User: The target is a PepSY domain-containing protein from Paenibacillus: MIKYAMIMLLLTTALLSGCDHSEDNKQAIISEEQAVQIVQQYEERNNRFGELKIVAVEHTGHQYKVTWERKSNCESGTHILEDRDGQIVNSTVSIC

The starting antibody Fv is: VH: QITLKESGPTLVKPTQTLTLTCTVSGFSLSFYGVHWIRQPPGKALEWLGVIWFDNYKNYNAAFMSRLTITKDNSKNQVVLTMNNMDPVDTATYYCARNKDFGFEIGYWGQGTLVTVSS VL: DIQMTQSPSSLSASVGDRVTITCKASQDIRKYVAWYQQKPGKAPKLLIYDASSRATGVPDRFSGSGYGTDFTFTISSLQPEDIATYFCQQYATNPYTFGQGTKLEIK

A model of the two together, with the target as the first chain:
């Protein structure tokens, strides 16, 4: 039977379909170490000059916020990753 | 254990397209990039390119016009396609993975010799 | 492209000898050099990364040093099983170029 049909059958309770965020995840979320690894690969694959340092990792709202810096280049930034699959969904960069 | 294995034709005629498949095990292509590297007989290793975890690609500019790297994460396969093969492209072709966070190569396939001749 | 000039191209030494191989990068690559051992008919094996760090399971007789453009790989006491060709590789920038290799033979 189609899981969409079961959910859609509860029309007036369709607002309830959004209440099971945590139980819909059949795979474990990625670890903090994996989130860091993704950011390191992303930041270093085209630029290995200026040492990359991971400054902070915050896990809130099903997302990792990974803060990085390259002090020698006066660069810093963030990447926001989905904890489900590590997809980078937002990025910022600051240059002094 | 982490393994990579190259498969495909061992003999290709000049002007034909080479397609090699790298089948990986013991890690996820969703988190690691895979490099292609070749070695002509008795010569130095040549880095061809890499496909990263998010499908971003880097190619060696010397091969860029005829080289394509693709992958299928669900099949654990990375595919090298090289057009317009020439006898100078005769080499052992390797697929390989980075060690960890770094960009040094830590895991190599056994390699496959591809001969390009009439 | 960054060229890696490796020397010597071949050398012959006795068991127990100290062996030194060098790589010179055509521009500053900081610490981003690796050293590989390749035996005939086999894929390369990583020995040293980030100029001086030994990979897991690599014997203490293998070491590396350098920063910037000049790098050294050393076998402190050559063993019979060390017969191989040794390659350096830079991974500071694309393409991740290799040295020409050093063929090491035992007298």

Reply: Every structure and outcome here is a computational prediction, with no experimental measurement behind it.

User: With each chain numbered sequentially and target residues left unprefixed, what does H:D54E + H:F103Q do?

Reply: It is expected to reduce affinity sharply. Originally, H:D54 in CDR-H2 forms a salt bridge with R45, while H:F103 in CDR-H3 lies against Q41, E44, R45 and R48. The variant cannot be placed reliably on the target, so its contacts are unknown. Lengthening the acid or swapping the ring for a polar amide could each be responsible.

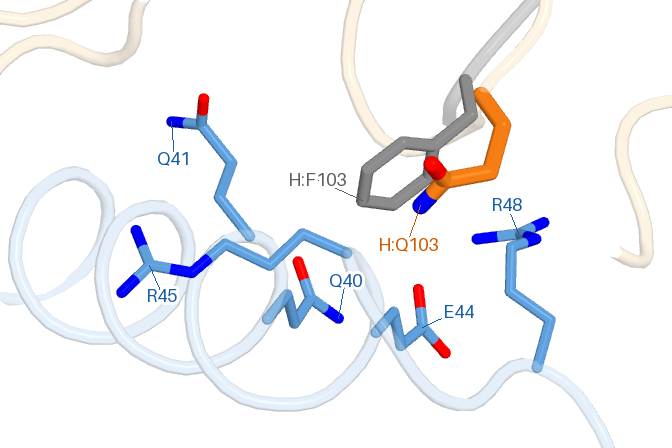
H:F103Q laid onto the starting pose near Q40, Q41, E44, R45 and R48, with the old side chain gray, the new one orange and target residues blue. In every panel, a dashed line is a polar contact in that particular model; the text goes by what most predictions agree on, which may be fewer bonds.

User: What about H:F101I, in CDR-H3?

Reply: Predicted affinity stays about the same. Isoleucine rests against Q37 and Q40 just as phenylalanine does, suggesting that a smaller hydrophobic side chain suffices in this setting. The starting design is kept.

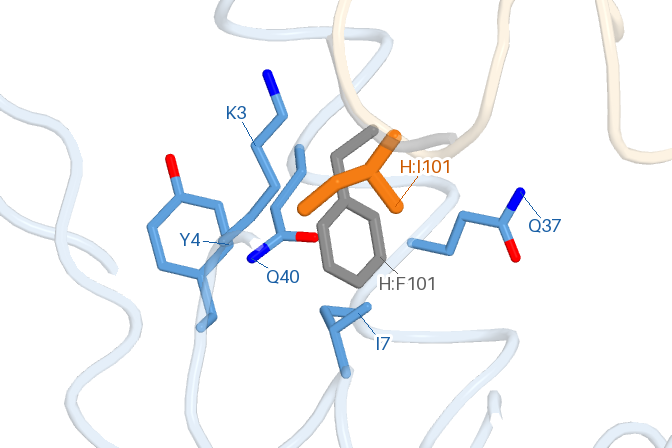
H:F101I with Q37, Q40, K3, Y4 and I7, the old binder laid onto the new pose.

User: And H:W52D, in CDR-H2?

Reply: This mutation is expected to reduce affinity. Tryptophan packing against R45 gives way to a salt bridge with the same residue. Elsewhere, H:F31 and H:F53 lose contacts with Q41 while H:F101 gains them. A broad ring may suit this side of the arginine better than a charge that must shed water to pair.

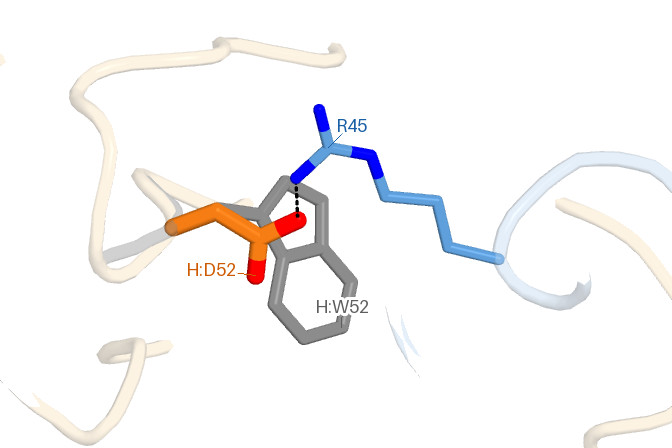
H:W52D beside R45, the old binder laid onto the new pose.

User: How does H:Y32A + H:N58D fare?

Reply: The pair is expected to reduce affinity. In CDR-H1, H:Y32 packs against Q37 and hydrogen-bonds to it, whereas alanine only grazes Q41. In CDR-H2, aspartate loses the hydrogen bond that H:N58 makes to N46. The binder shifts, and H:Y56 also lets go of N46. This variant alone cannot separate the two mutations.

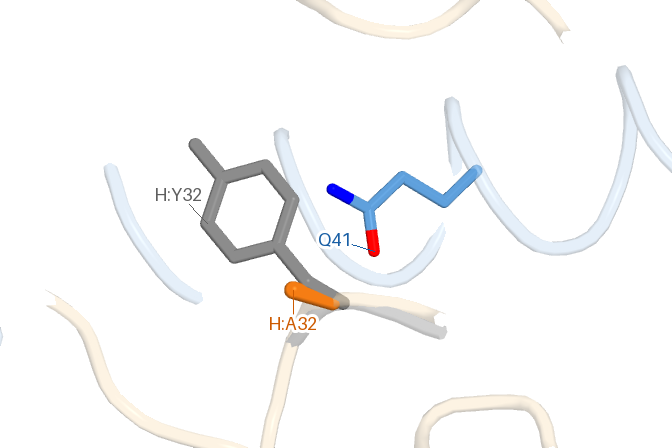
H:Y32A near Q41, the old binder laid onto the new pose.

User: What happens with H:Y56I, in CDR-H2?

Reply: Reduced affinity is expected. Tyrosine lies against R45 and N46 and hydrogen-bonds to the latter. Isoleucine retains only the R45 contact, and the pose moves. It probably lacks both the reach and the polar group needed to engage N46.

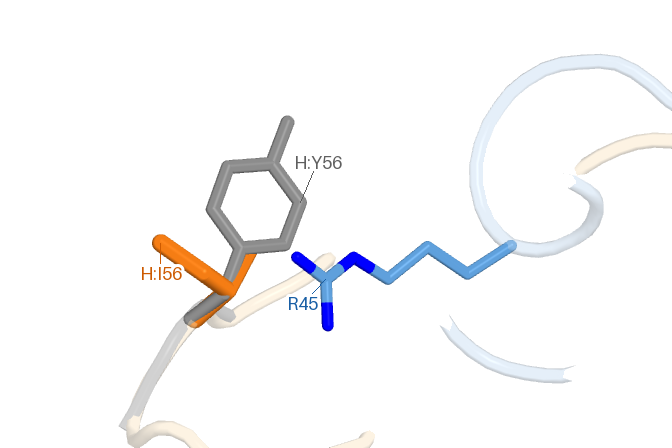
H:Y56I beside R45, the old binder laid onto the new pose.

User: And H:Y56E + L:Y32Q?

Reply: This variant is expected to reduce affinity greatly. It removes one ring from R45 and N46 and another, in CDR-L1, from R48. No dependable pose emerges to show what the replacements do. Losing aromatic surface at both arginines is a plausible cause, but neither mutation can be singled out.

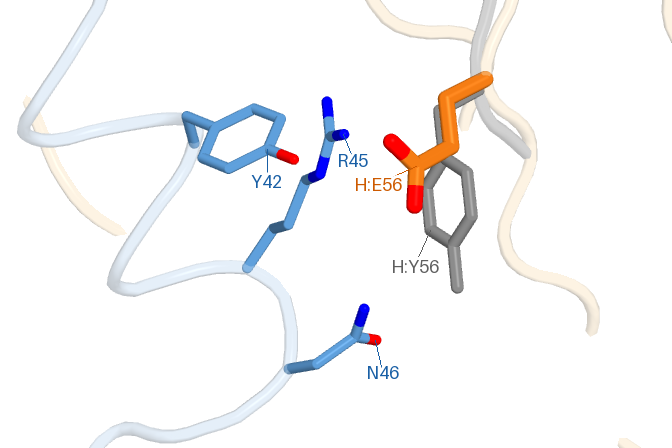
H:Y56E laid onto the starting pose near Y42, R45 and N46.

User: What does H:Y32S do?

Reply: It is expected to leave affinity essentially unchanged, and is not kept. Serine gives up the tyrosine's contacts with Q37, while the light chain picks up contacts with R48 and F49, which may compensate. The tyrosine therefore looks replaceable. That casts suspicion on H:N58D in the earlier pair, although serine and alanine need not behave alike.

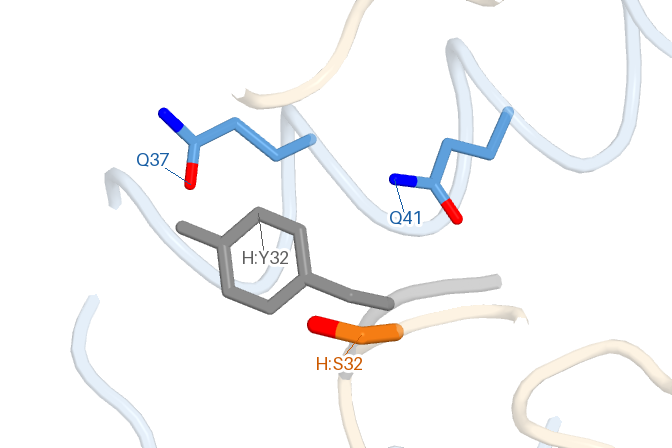
H:Y32S with Q37 and Q41.

User: How about L:R30Y + L:Y91Q?

Reply: Together they are expected to enhance affinity, making this the best design so far. In CDR-L1, L:R30 only skims the target loop from R48 to E51, whereas tyrosine settles against F49. In CDR-L3, L:Q91 preserves a backbone hydrogen bond to R48. Nearby, L:A92 gains a backbone-to-backbone bond with R48 and touches F49, and L:T93 bonds to the backbone of N46. Pairing an aromatic ring with F49 may help, but the mutations' separate contributions are unknown.

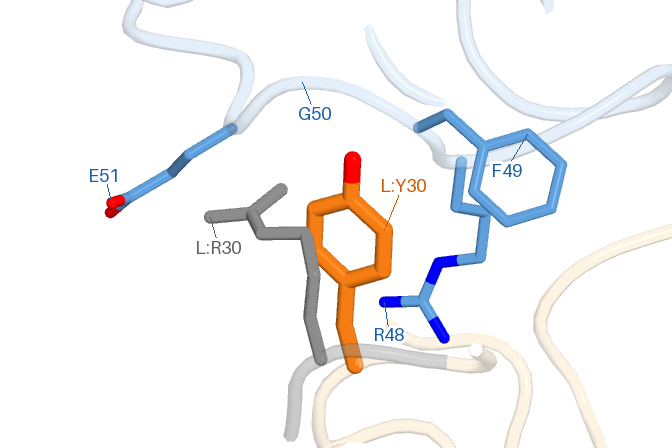
L:R30Y with R48, F49, G50 and E51.

User: On that background, what does H:F101I do?

Reply: Little change in affinity is expected, so phenylalanine stays. Here the ring contacts Q37, while isoleucine reaches Q34, Q37 and I38 and bonds through its backbone to Q41. The extra contacts bring no predicted advantage.

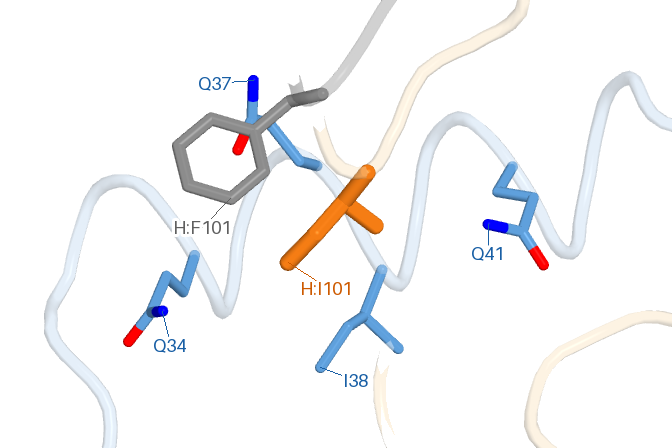
H:F101I with Q34, Q37, I38 and Q41, the old binder laid onto the new pose.

User: And H:F53Y + L:Y49T?

Reply: Affinity is expected to hold steady, and neither mutation is carried forward. In CDR-H2, H:Y53 keeps the phenylalanine's contact with I38 but loses the one with Q41. Retaining a ring against that hydrophobic residue may be enough. The framework residue L:Y49 has no lasting contact with the target, and neither does its replacement.

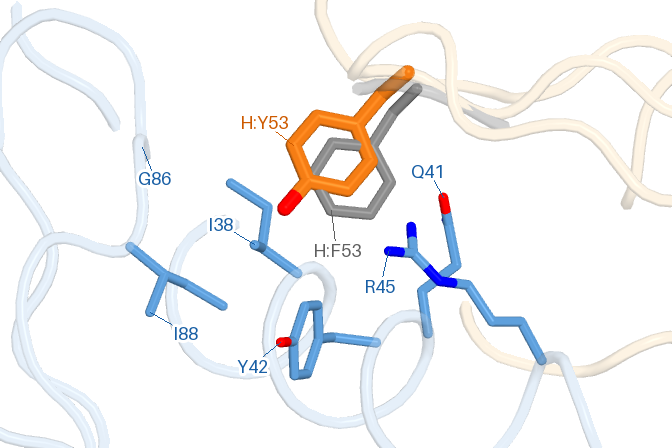
H:F53Y with I38, Q41, Y42, R45 and I88.

User: What comes of H:F103L?

Reply: It is expected to enhance affinity and joins the best design so far. Leucine keeps the ring's packing against E44 and R48, though not R45. Meanwhile H:F31 reaches Q34, H:F53 reaches Y42, and the backbone of H:G33 bonds to Q41. A smaller side chain that is still hydrophobic may let the heavy chain sit more snugly along the target helix.

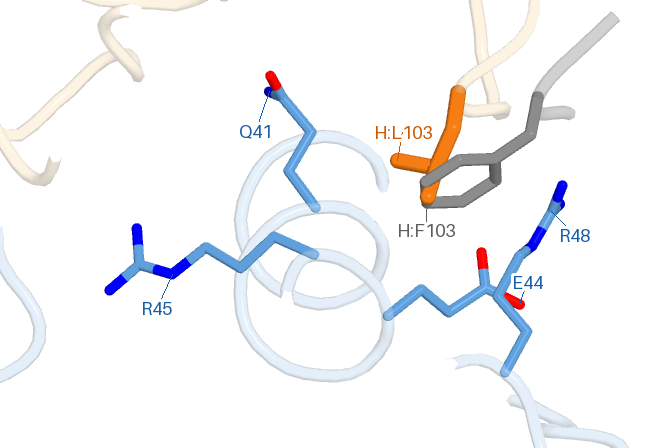
H:F103L with Q41, E44, R45 and R48.

User: What about L:Q91W?

Reply: Enhanced affinity is expected, and this becomes the best design so far. With H:F103L in place, glutamine only brushes R48; with tryptophan, the backbone hydrogen bond returns. L:Y32 also bonds to the backbone of R48, and H:L103 meets R45, although the recently gained L:A92 and H:G33 contacts disappear. Because tryptophan bonds through its main chain, its ring may act indirectly by positioning the neighboring loops.

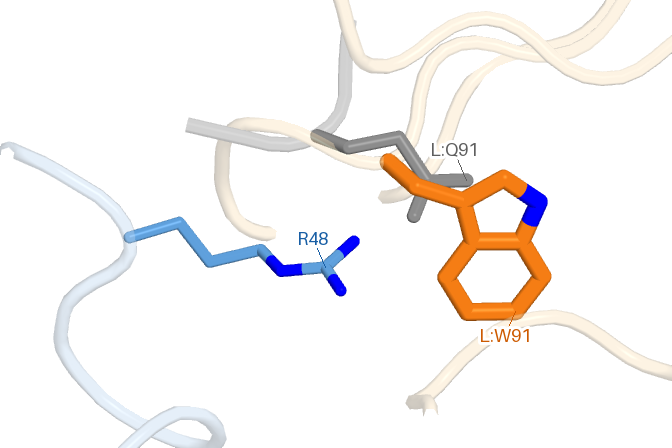
L:Q91W beside R48.

User: And L:T93I, in CDR-L3?

Reply: No appreciable effect on affinity is predicted, so threonine remains. Neither residue makes a persistent target contact in this background, which probably explains the tolerance.

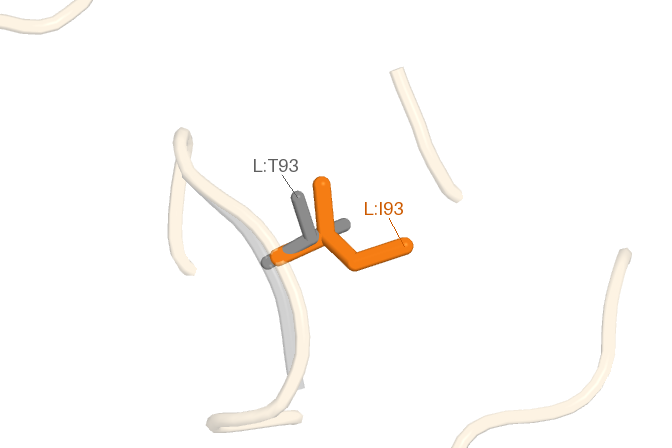
L:T93I, with no target residue close enough to draw.

User: How does H:F101I + L:Y32F fare?

Reply: It is expected to reduce affinity substantially and is set aside. H:F101 now lies against E33, V36 and Q37, with a backbone bond to Q37, whereas isoleucine scarcely reaches Q37 and Q40. L:F32 still touches R48 but lacks the hydroxyl to bond to its backbone, and the pose shifts. The earlier neutral results for H:F101I point toward the lost hydroxyl, but H:F101 has different contacts here, so either mutation could matter.

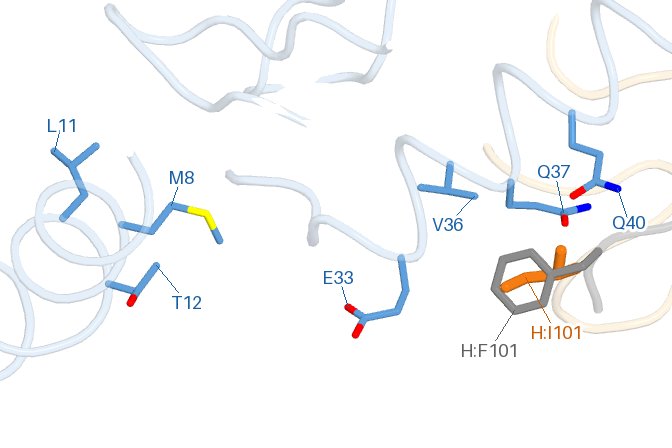
H:F101I with E33, V36, Q37 and Q40, alongside M8, L11 and T12.

User: What does H:F101V + L:W91Y do?

Reply: A large reduction in affinity is expected, so the best design so far stands. Valine touches Q37, Q40 and Q41, leaving E33 and V36, and L:Y91 loses the backbone bond to R48. H:L103 also parts from E44, and the salt bridge between H:E104 and R48 breaks. The network around R48 seems to loosen, though the cause cannot be assigned to one mutation.

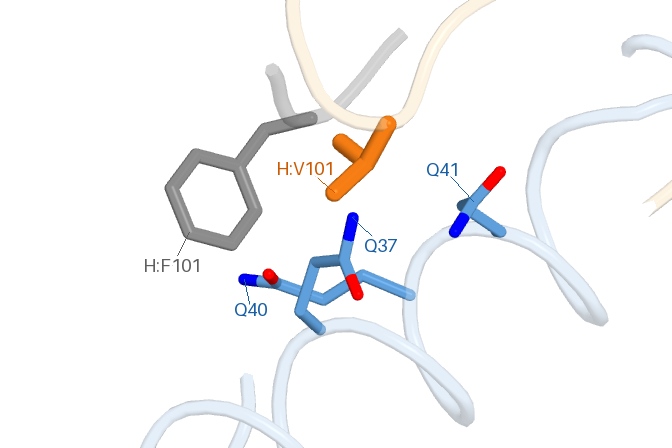
H:F101V with Q37, Q40 and Q41, the old binder laid onto the new pose.

User: Which design is best overall?

Reply: The one carrying H:F103L + L:R30Y + L:Y91W, a combination expected to enhance affinity greatly over the start: VH: QITLKESGPTLVKPTQTLTLTCTVSGFSLSFYGVHWIRQPPGKALEWLGVIWFDNYKNYNAAFMSRLTITKDNSKNQVVLTMNNMDPVDTATYYCARNKDFGLEIGYWGQGTLVTVSS VL: DIQMTQSPSSLSASVGDRVTITCKASQDIYKYVAWYQQKPGKAPKLLIYDASSRATGVPDRFSGSGYGTDFTFTISSLQPEDIATYFCQQWATNPYTFGQGTKLEIK

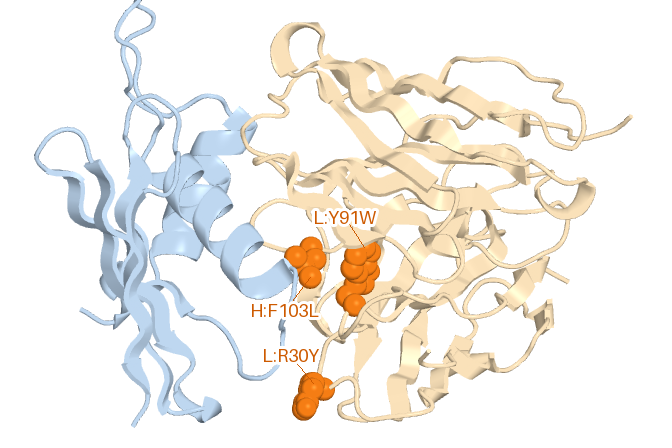
The final complex, with the target pale blue, the binder pale orange and the side chains of H:F103L, L:R30Y and L:Y91W as orange spheres.

User: What does this target want from a binder?

Reply: The predictions favor hydrophobic packing along its helix: H:F31 and H:F53 around I38, H:F101 near V36 and Q37, and the smaller H:L103 against E44, R45 and R48. At R45 and N46, they favor the rings of H:W52 and H:Y56, accompanied by the acidic H:D54 and the hydrogen-bonding H:N58.

Along the adjoining loop, the favored design sets aromatic L:Y30 against F49 and basic L:K31 against E51. It surrounds R48 with the charge of H:E104, the ring and hydroxyl of L:Y32, and the backbone of L:W91.

The predictions argue against giving up hydrogen bonds to N46 or R48, and against replacing the rings that pack against the two arginines with smaller polar residues, even when a salt bridge results. Much of that evidence comes from paired mutations; the clearest single-position preferences are H:W52, H:Y56, H:L103 and L:W91.